A nanobody against a Photobacterium GIY-YIG domain protein

The surface covered by the nanobody was a patch of β-strands, flanked by helices and loops, on a GIY-YIG domain-containing protein from Photobacterium. It offered a mixture of hydrophobic side chains, charged groups and backbone. All structures and outcomes here were computed, and none was measured in a laboratory.

Target sequence: MSEQQSDLESSESSLNTEKLWYVYLIRTRSNSLYCGVTVDVERRFKQHQTGKQGAKSLKGKGPLTLAWSECIGNKRQAMQIEYRIKRLVKAKKEALIQGKWQVTSLLDSI

Starting nanobody: QVQLVESGGGLVQPRGSLRLSCAASGFTVSFYRMSWYRQAPGKEREMVSTITLEESYTNYSDSVKGRFTISRDNAKNTVYLHMNSLKPEDTAVYYCNARDGLDDPWGQGTQVTVSS

Predicted complex (target, then binder):
Amino acid sequence: MSEQQSDLESSESSLNTEKLWYVYLIRTRSNSLYCGVTVDVERRFKQHQTGKQGAKSLKGKGPLTLAWSECIGNKRQAMQIEYRIKRLVKAKKEALIQGKWQVTSLLDSI
Amino acid sequence: QVQLVESGGGLVQPRGSLRLSCAASGFTVSFYRMSWYRQAPGKEREMVSTITLEESYTNYSDSVKGRFTISRDNAKNTVYLHMNSLKPEDTAVYYCNARDGLDDPWGQGTQVTVSS
Repeated sequence: MSEQQSDLESSESSLNTEKLWYVYLIRTRSNSLYCGVTVDVERRFKQHQTGKQGAKSLKGKGPLTLAWSECIGNKRQAMQIEYRIKRLVKAKKEALIQGKWQVTSLLDSI
Repeated sequence: QVQLVESGGGLVQPRGSLRLSCAASGFTVSFYRMSWYRQAPGKEREMVSTITLEESYTNYSDSVKGRFTISRDNAKNTVYLHMNSLKPEDTAVYYCNARDGLDDPWGQGTQVTVSS
């Protein structure tokens, strides 16, 4: 009857409403920059540092530092920003890290 | 469980100094851009200062540049605002913030009052 629908709606509401996505830049030992997205920057950074569930391209490239992170919005928005940031030359990524421009300017131009 | 607790405000004479503290719990301050904002009566909340994750990069609004210094103590999970040469127009409630997203919580703030 309707009881199972009530439980499902509560579960879906809990899953759908509170997740904000971040875009981040990680600096490697060789001073390269890696860009990713996550709902939990601290947990994701630790995954990259330990190598277990981290990105394959970061394995063995420690020590790692978290150079930049910002809250973007939903997953689609964060993935769009990640794509745009990955295509930037390193000097523009460094300027972003330095706060010389704000990532929100990419949202406004999309 | 994310909490930001501002403290260190008070009544101070013009040209005086204060140090504000922002103690964070439930997250690690070095993983986020940290900012100070202020709101004077009848005015909109405005950014005062920002410290990036790589703390060599700090930014200030023009109204406080040269007088205020933001810093971070990662061991204490705390952000500071060192305020010097205070003016009556610096009177406001001061807030710290860890995230610029829609769900970023705001603390109660700490009142700074500079006598005229």

Residues are numbered sequentially along each chain, without an antibody numbering scheme. Each round was built on the running best and compared with it.

The first round combined F31→Y in the binder's CDR1 with Y57→P in CDR2. F31 had rested against target E42, F45 and L66, with a backbone hydrogen bond to S69, while Y57 lay on target I97 and Q98. Against the running best, the pair likely lost on binding by a wide margin. No reliable pose emerged, and neither replacement could be blamed separately.

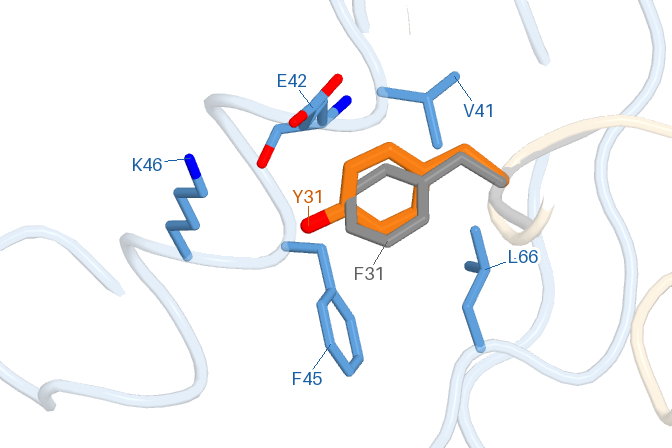
F31→Y laid onto the earlier pose near target E42, F45 and L66, with the old side chain gray, the new one orange and target residues blue. The close-ups each come from a single predicted structure, whose polar contacts are dashed; the text goes by what most predictions agree on, which may be fewer bonds.

Next came R99→H in CDR3, where the arginine had leaned on target Y22 and hydrogen-bonded to it. With the histidine included, the binder was predicted to fall far short of the running best. Its placement became uncertain, perhaps because a short, rigid ring could neither reproduce the arginine's reach nor fit comfortably.

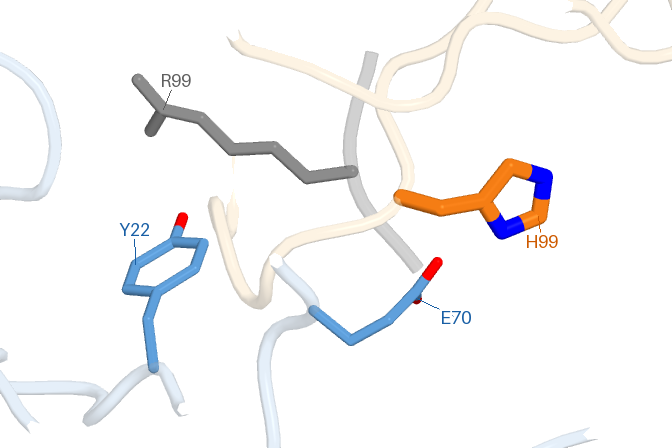
R99→H laid onto the earlier pose, beside target Y22 and E70.

The third round paired Y32→H in CDR1 with L53→I in CDR2. The tyrosine had touched target Y22, and the leucine had covered target L66, A67 and W68. The pair was predicted to make a stronger binder, and both were carried forward. H32 retained Y22, while I53 extended its contact to target S69. Binder E54 also reached target I97 and binder L102 reached target C71, although F31 lost its backbone hydrogen bond. The β-branched isoleucine may have fitted the strand better, but the credit could not be divided.

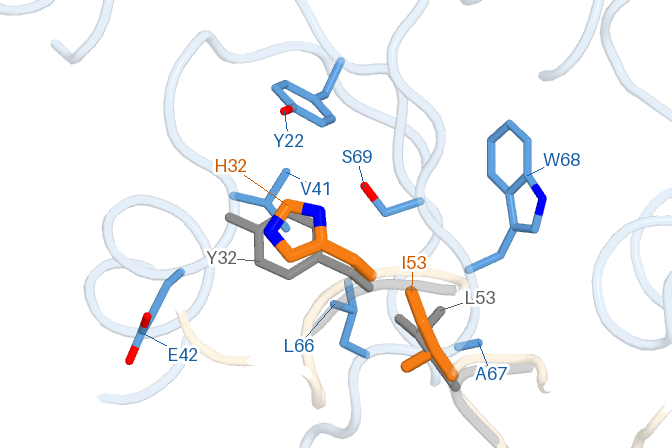
Y32→H and L53→I, with target Y22 and the strand from L66 to S69.

E54→Q neutralized a CDR2 glutamate that formed a salt bridge with target R27 and touched A67 and I97. With glutamine in place, the modelled binder appeared to underperform the running best. Q54 instead contacted target L66 and hydrogen-bonded to its backbone, and binder H32 left target Y22. The new bond, and added contacts from binder Y57 and L102, apparently did not repay the lost charge pair.

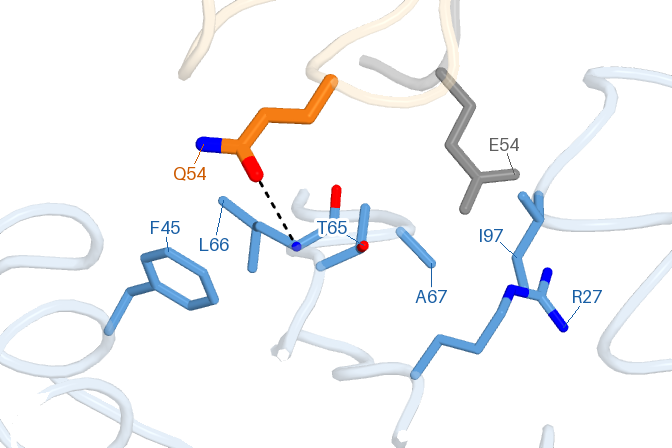
E54→Q among target R27, L66, A67 and I97.

R33→K altered the CDR1 residue that formed a salt bridge with target E70. Against the running best, lysine likely lost on binding. Yet it kept the bridge, and binder D100 gained a hydrogen bond to the backbone of target C71. The contacts did not explain the loss, though arginine's broad guanidinium group may meet a carboxylate more favorably.

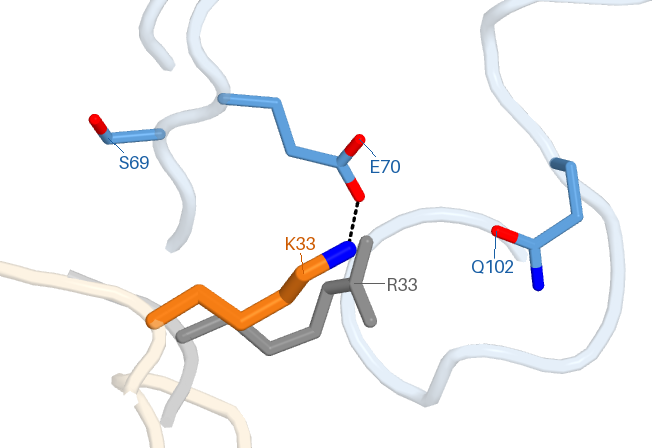
R33→K near target S69 and E70.

Y57→H put a smaller ring where the binder's tyrosine now rested on target Q98. With this replacement, the binder was expected to track the running best closely, and tyrosine was retained. Histidine made the same contact, suggesting that either flat ring could serve.

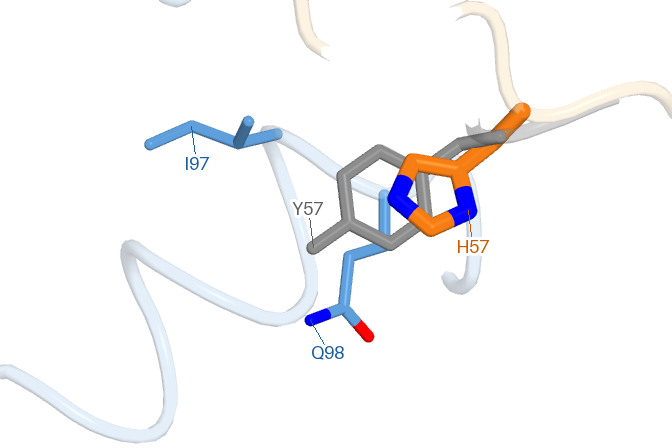
Y57→H beside target I97 and Q98.

L102→A trimmed a CDR3 leucine that touched target C71. The predicted result was a binder about as potent as the running best, which stayed unchanged. Alanine only grazed target L20, and binder R99 lost its hydrogen bond to target Y22. Neither that bond nor the leucine's contact seemed essential.

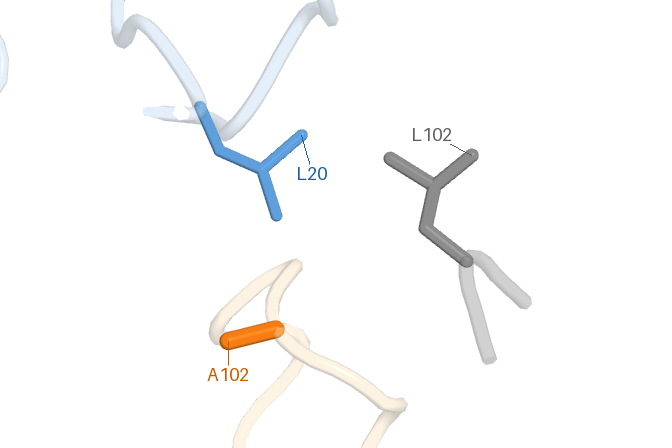
L102→A near target L20, with the old binder laid onto the new pose.

R99→N shortened the CDR3 arginine, which at this stage touched target L20 and hydrogen-bonded to Y22. With asparagine in place, the binder appeared in the prediction to outbind the running best, and the replacement was kept. N99 settled against target C71, while binder D103 took over, contacting target L20 and Y22 and hydrogen-bonding to the latter. A small polar residue plausibly gave the rest of the loop room to approach.

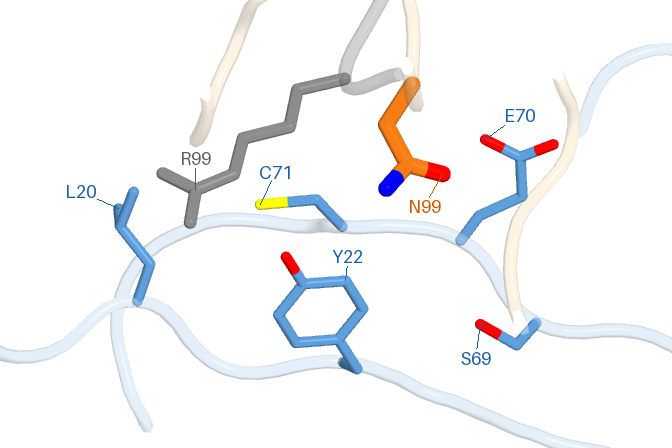
R99→N among target L20, Y22, E70 and C71.

T28→F replaced a CDR1 threonine that hydrogen-bonded to target E42. Against the running best, it likely lost heavily on binding. The phenylalanine still lay against E42 but could not donate a hydrogen bond, so the carboxylate had probably traded a polar partner for an unsuitable greasy one.

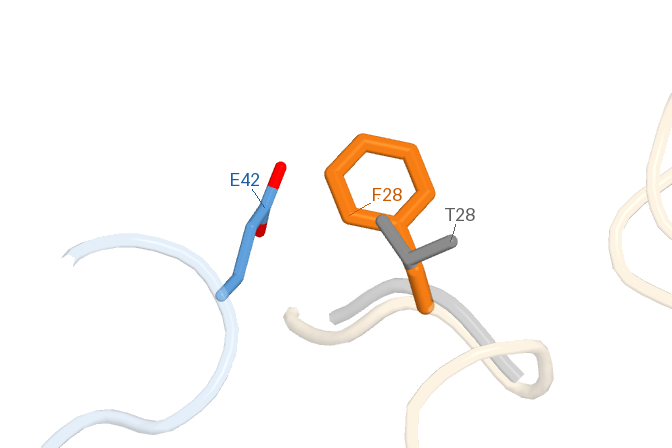
T28→F next to target E42.

Y57→Q exchanged the binder's ring, then lying over target Q98 and G99, for a flexible amide. With glutamine included, predicted binding fell far below that of the running best. Q57 held only Q98, and binder D103 lost its packing against target Y22. Since histidine had been tolerated earlier, a flat ring seemed to matter more than hydrogen-bonding ability.

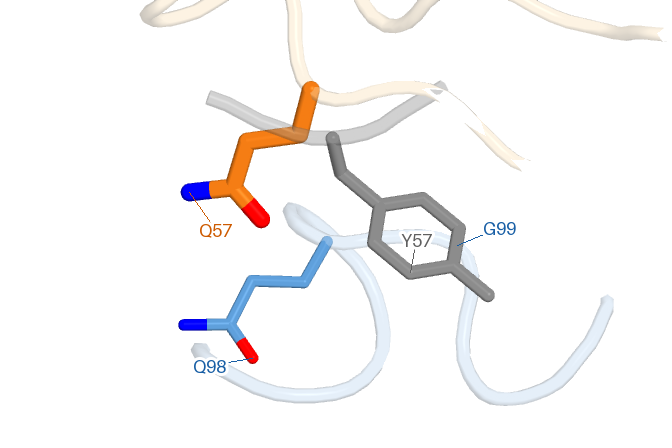
Y57→Q beside target Q98 and G99.

The following round combined T28→H and F31→M in CDR1. The threonine had bonded to target E42, and the phenylalanine had nestled among target V41, E42, F45 and L66. Together they were predicted to render the binder much less potent. It could not be placed reliably; two contact points had been disturbed at once, and their shares were unknown.

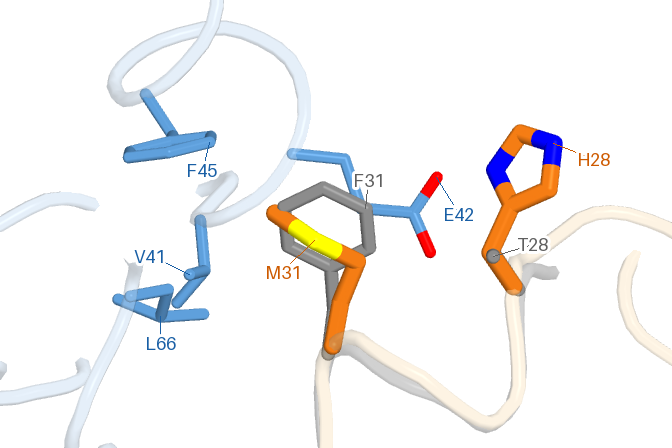
T28→H and F31→M near target V41, E42, F45 and L66.

I53→F enlarged the CDR2 residue lying along the target strand from L66 to S69. With phenylalanine in place, the modelled binder appeared far weaker than the running best. No dependable pose remained. A space that accepted leucine and isoleucine was probably too tight for an aromatic ring.

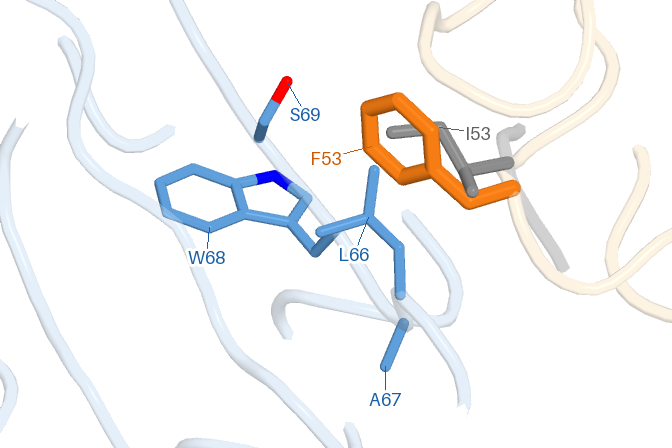
I53→F along target L66, A67, W68 and S69.

F31→S removed the binder's ring from the patch formed by target V41, E42, F45 and L66. Against the running best, serine likely lost by a large margin. The prediction settled on no clear binding arrangement, as might be expected if so small a residue left that largely hydrophobic patch uncovered.

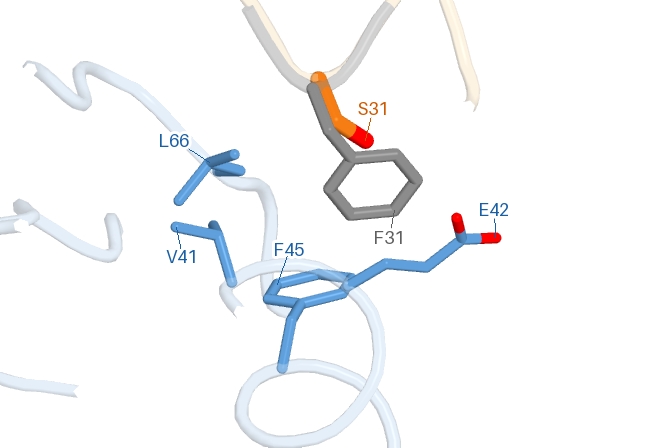
F31→S laid onto the earlier pose, facing target V41, E42, F45 and L66.

F31→N offered the same target patch an amide in place of the ring. With asparagine included, the binder was expected to underperform the running best severely. Again the pose was unresolved. Taken with serine, this suggested that the site needed nonpolar bulk, which polar groups could not replace despite the nearby target E42.

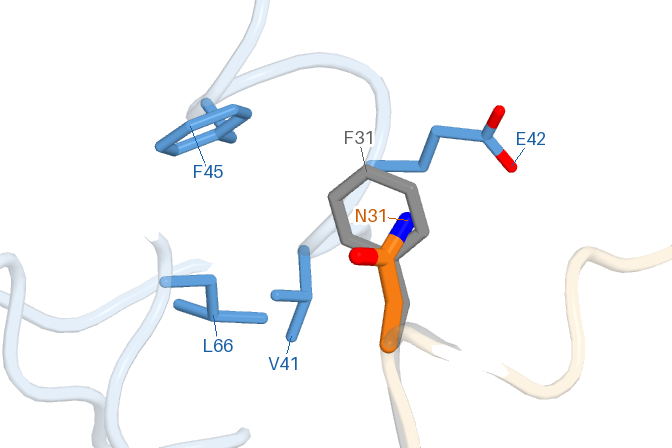
F31→N laid onto the earlier pose, facing target V41, E42, F45 and L66.

N99→F put an aromatic ring where the binder's asparagine touched target C71. It was predicted to make the binder far less potent. F99 merely brushed target E70, and binder D103 lost its hold on target L20 and Y22. As with histidine earlier, a ring here may have kept CDR3 from seating.

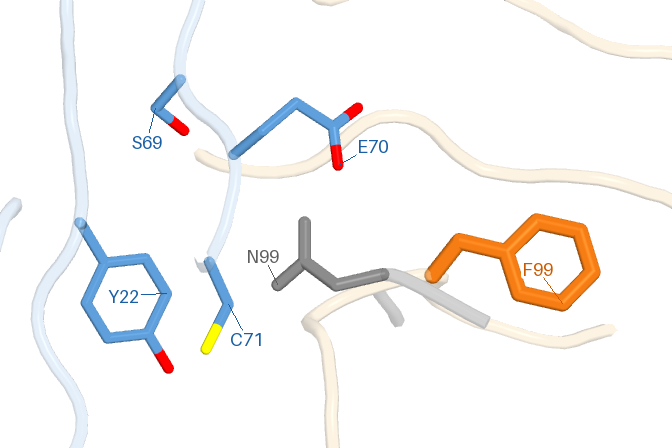
N99→F among target Y22, S69, E70 and C71.

I53→Y placed a phenol at the binder position covering target L66 through S69. With tyrosine in place, computed binding appeared far poorer than for the running best. The binder had no trustworthy pose, echoing phenylalanine and supporting the idea that ring size was the obstacle.

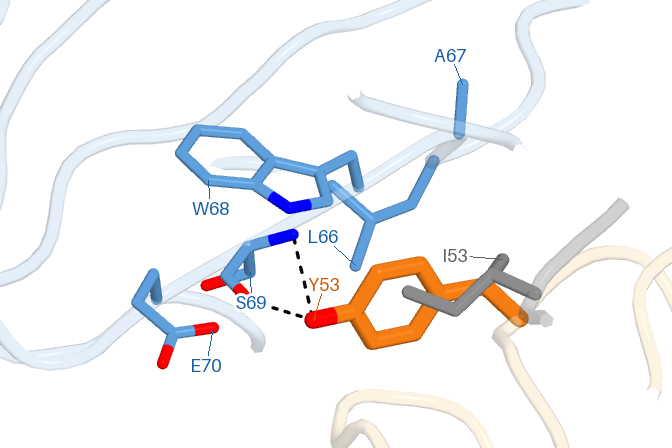
I53→Y along the target strand from L66 to E70.

N99→L swapped the amide against target C71 for a hydrophobic side chain of similar size. Against the running best, leucine likely lost on binding, though less than phenylalanine had. It made no lasting target contact; binder H32 left target Y22, and binder D103 lost both target L20 and its hydrogen bond to Y22. Asparagine's polarity therefore seemed to matter as well as its size.

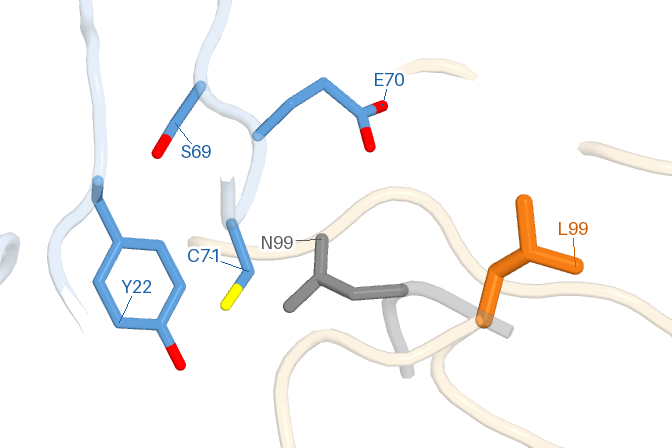
N99→L among target Y22, S69, E70 and C71.

D100→R reversed the charge of a CDR3 residue that had no steady target contact, although it had sat near target E70 in the starting design. With arginine included, the binder was predicted to outbind the running best, and the replacement was kept. R100 only skimmed target L20, Y22 and C71. Binder E54 gained packing against target R27, while binder N99 left target C71 and D103 left target Y22. These contacts hardly explained the gain; relief of repulsion near E70 was one possibility.

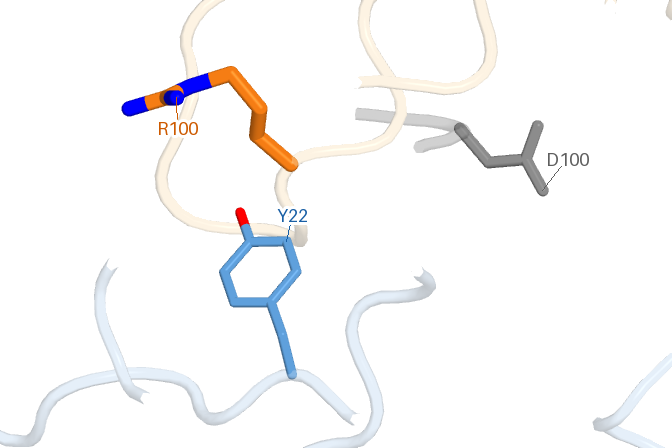
D100→R near target Y22, with the old binder laid onto the new pose.

The overall best design thus carried Y32→H, L53→I, R99→N and D100→R. It was predicted to bind far better than the starting nanobody, with a confidently modelled interface.

Final nanobody: QVQLVESGGGLVQPRGSLRLSCAASGFTVSFHRMSWYRQAPGKEREMVSTITIEESYTNYSDSVKGRFTISRDNAKNTVYLHMNSLKPEDTAVYYCNANRGLDDPWGQGTQVTVSS

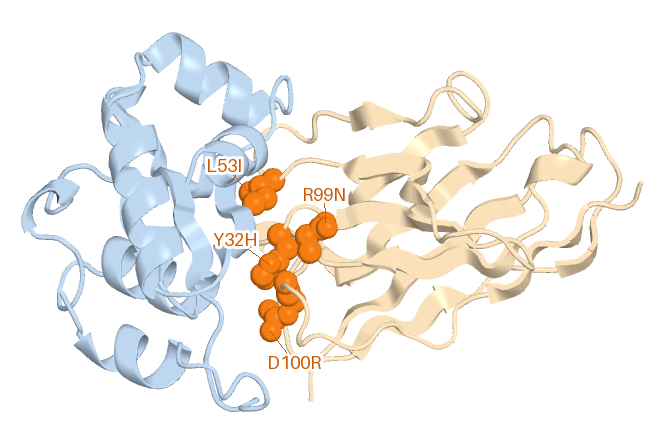
The final complex, with the target pale blue, the binder pale orange and side chains differing from the start as orange spheres.

For this target, the predictions favored a hydrophobic core supplied by CDR1 and CDR2: phenylalanine at binder position 31 against target V41, E42, F45 and L66, and a branched aliphatic residue at 53 along target L66 to S69. Around it, they favored binder T28 hydrogen-bonding to target E42, binder R33 pairing with target E70, binder E54 pairing with target R27, and a flat ring at 57 over target Q98. Binder H32 and D103 covered target Y22 and L20, though neither was tested alone. In CDR3, they preferred a small polar residue at 99 and arginine over aspartate at 100, while 102 tolerated trimming. They argued against small polar residues at 31, aromatic rings at 28, 53 or 99, leucine at 99, lysine at 33, and glutamine at 54 or 57.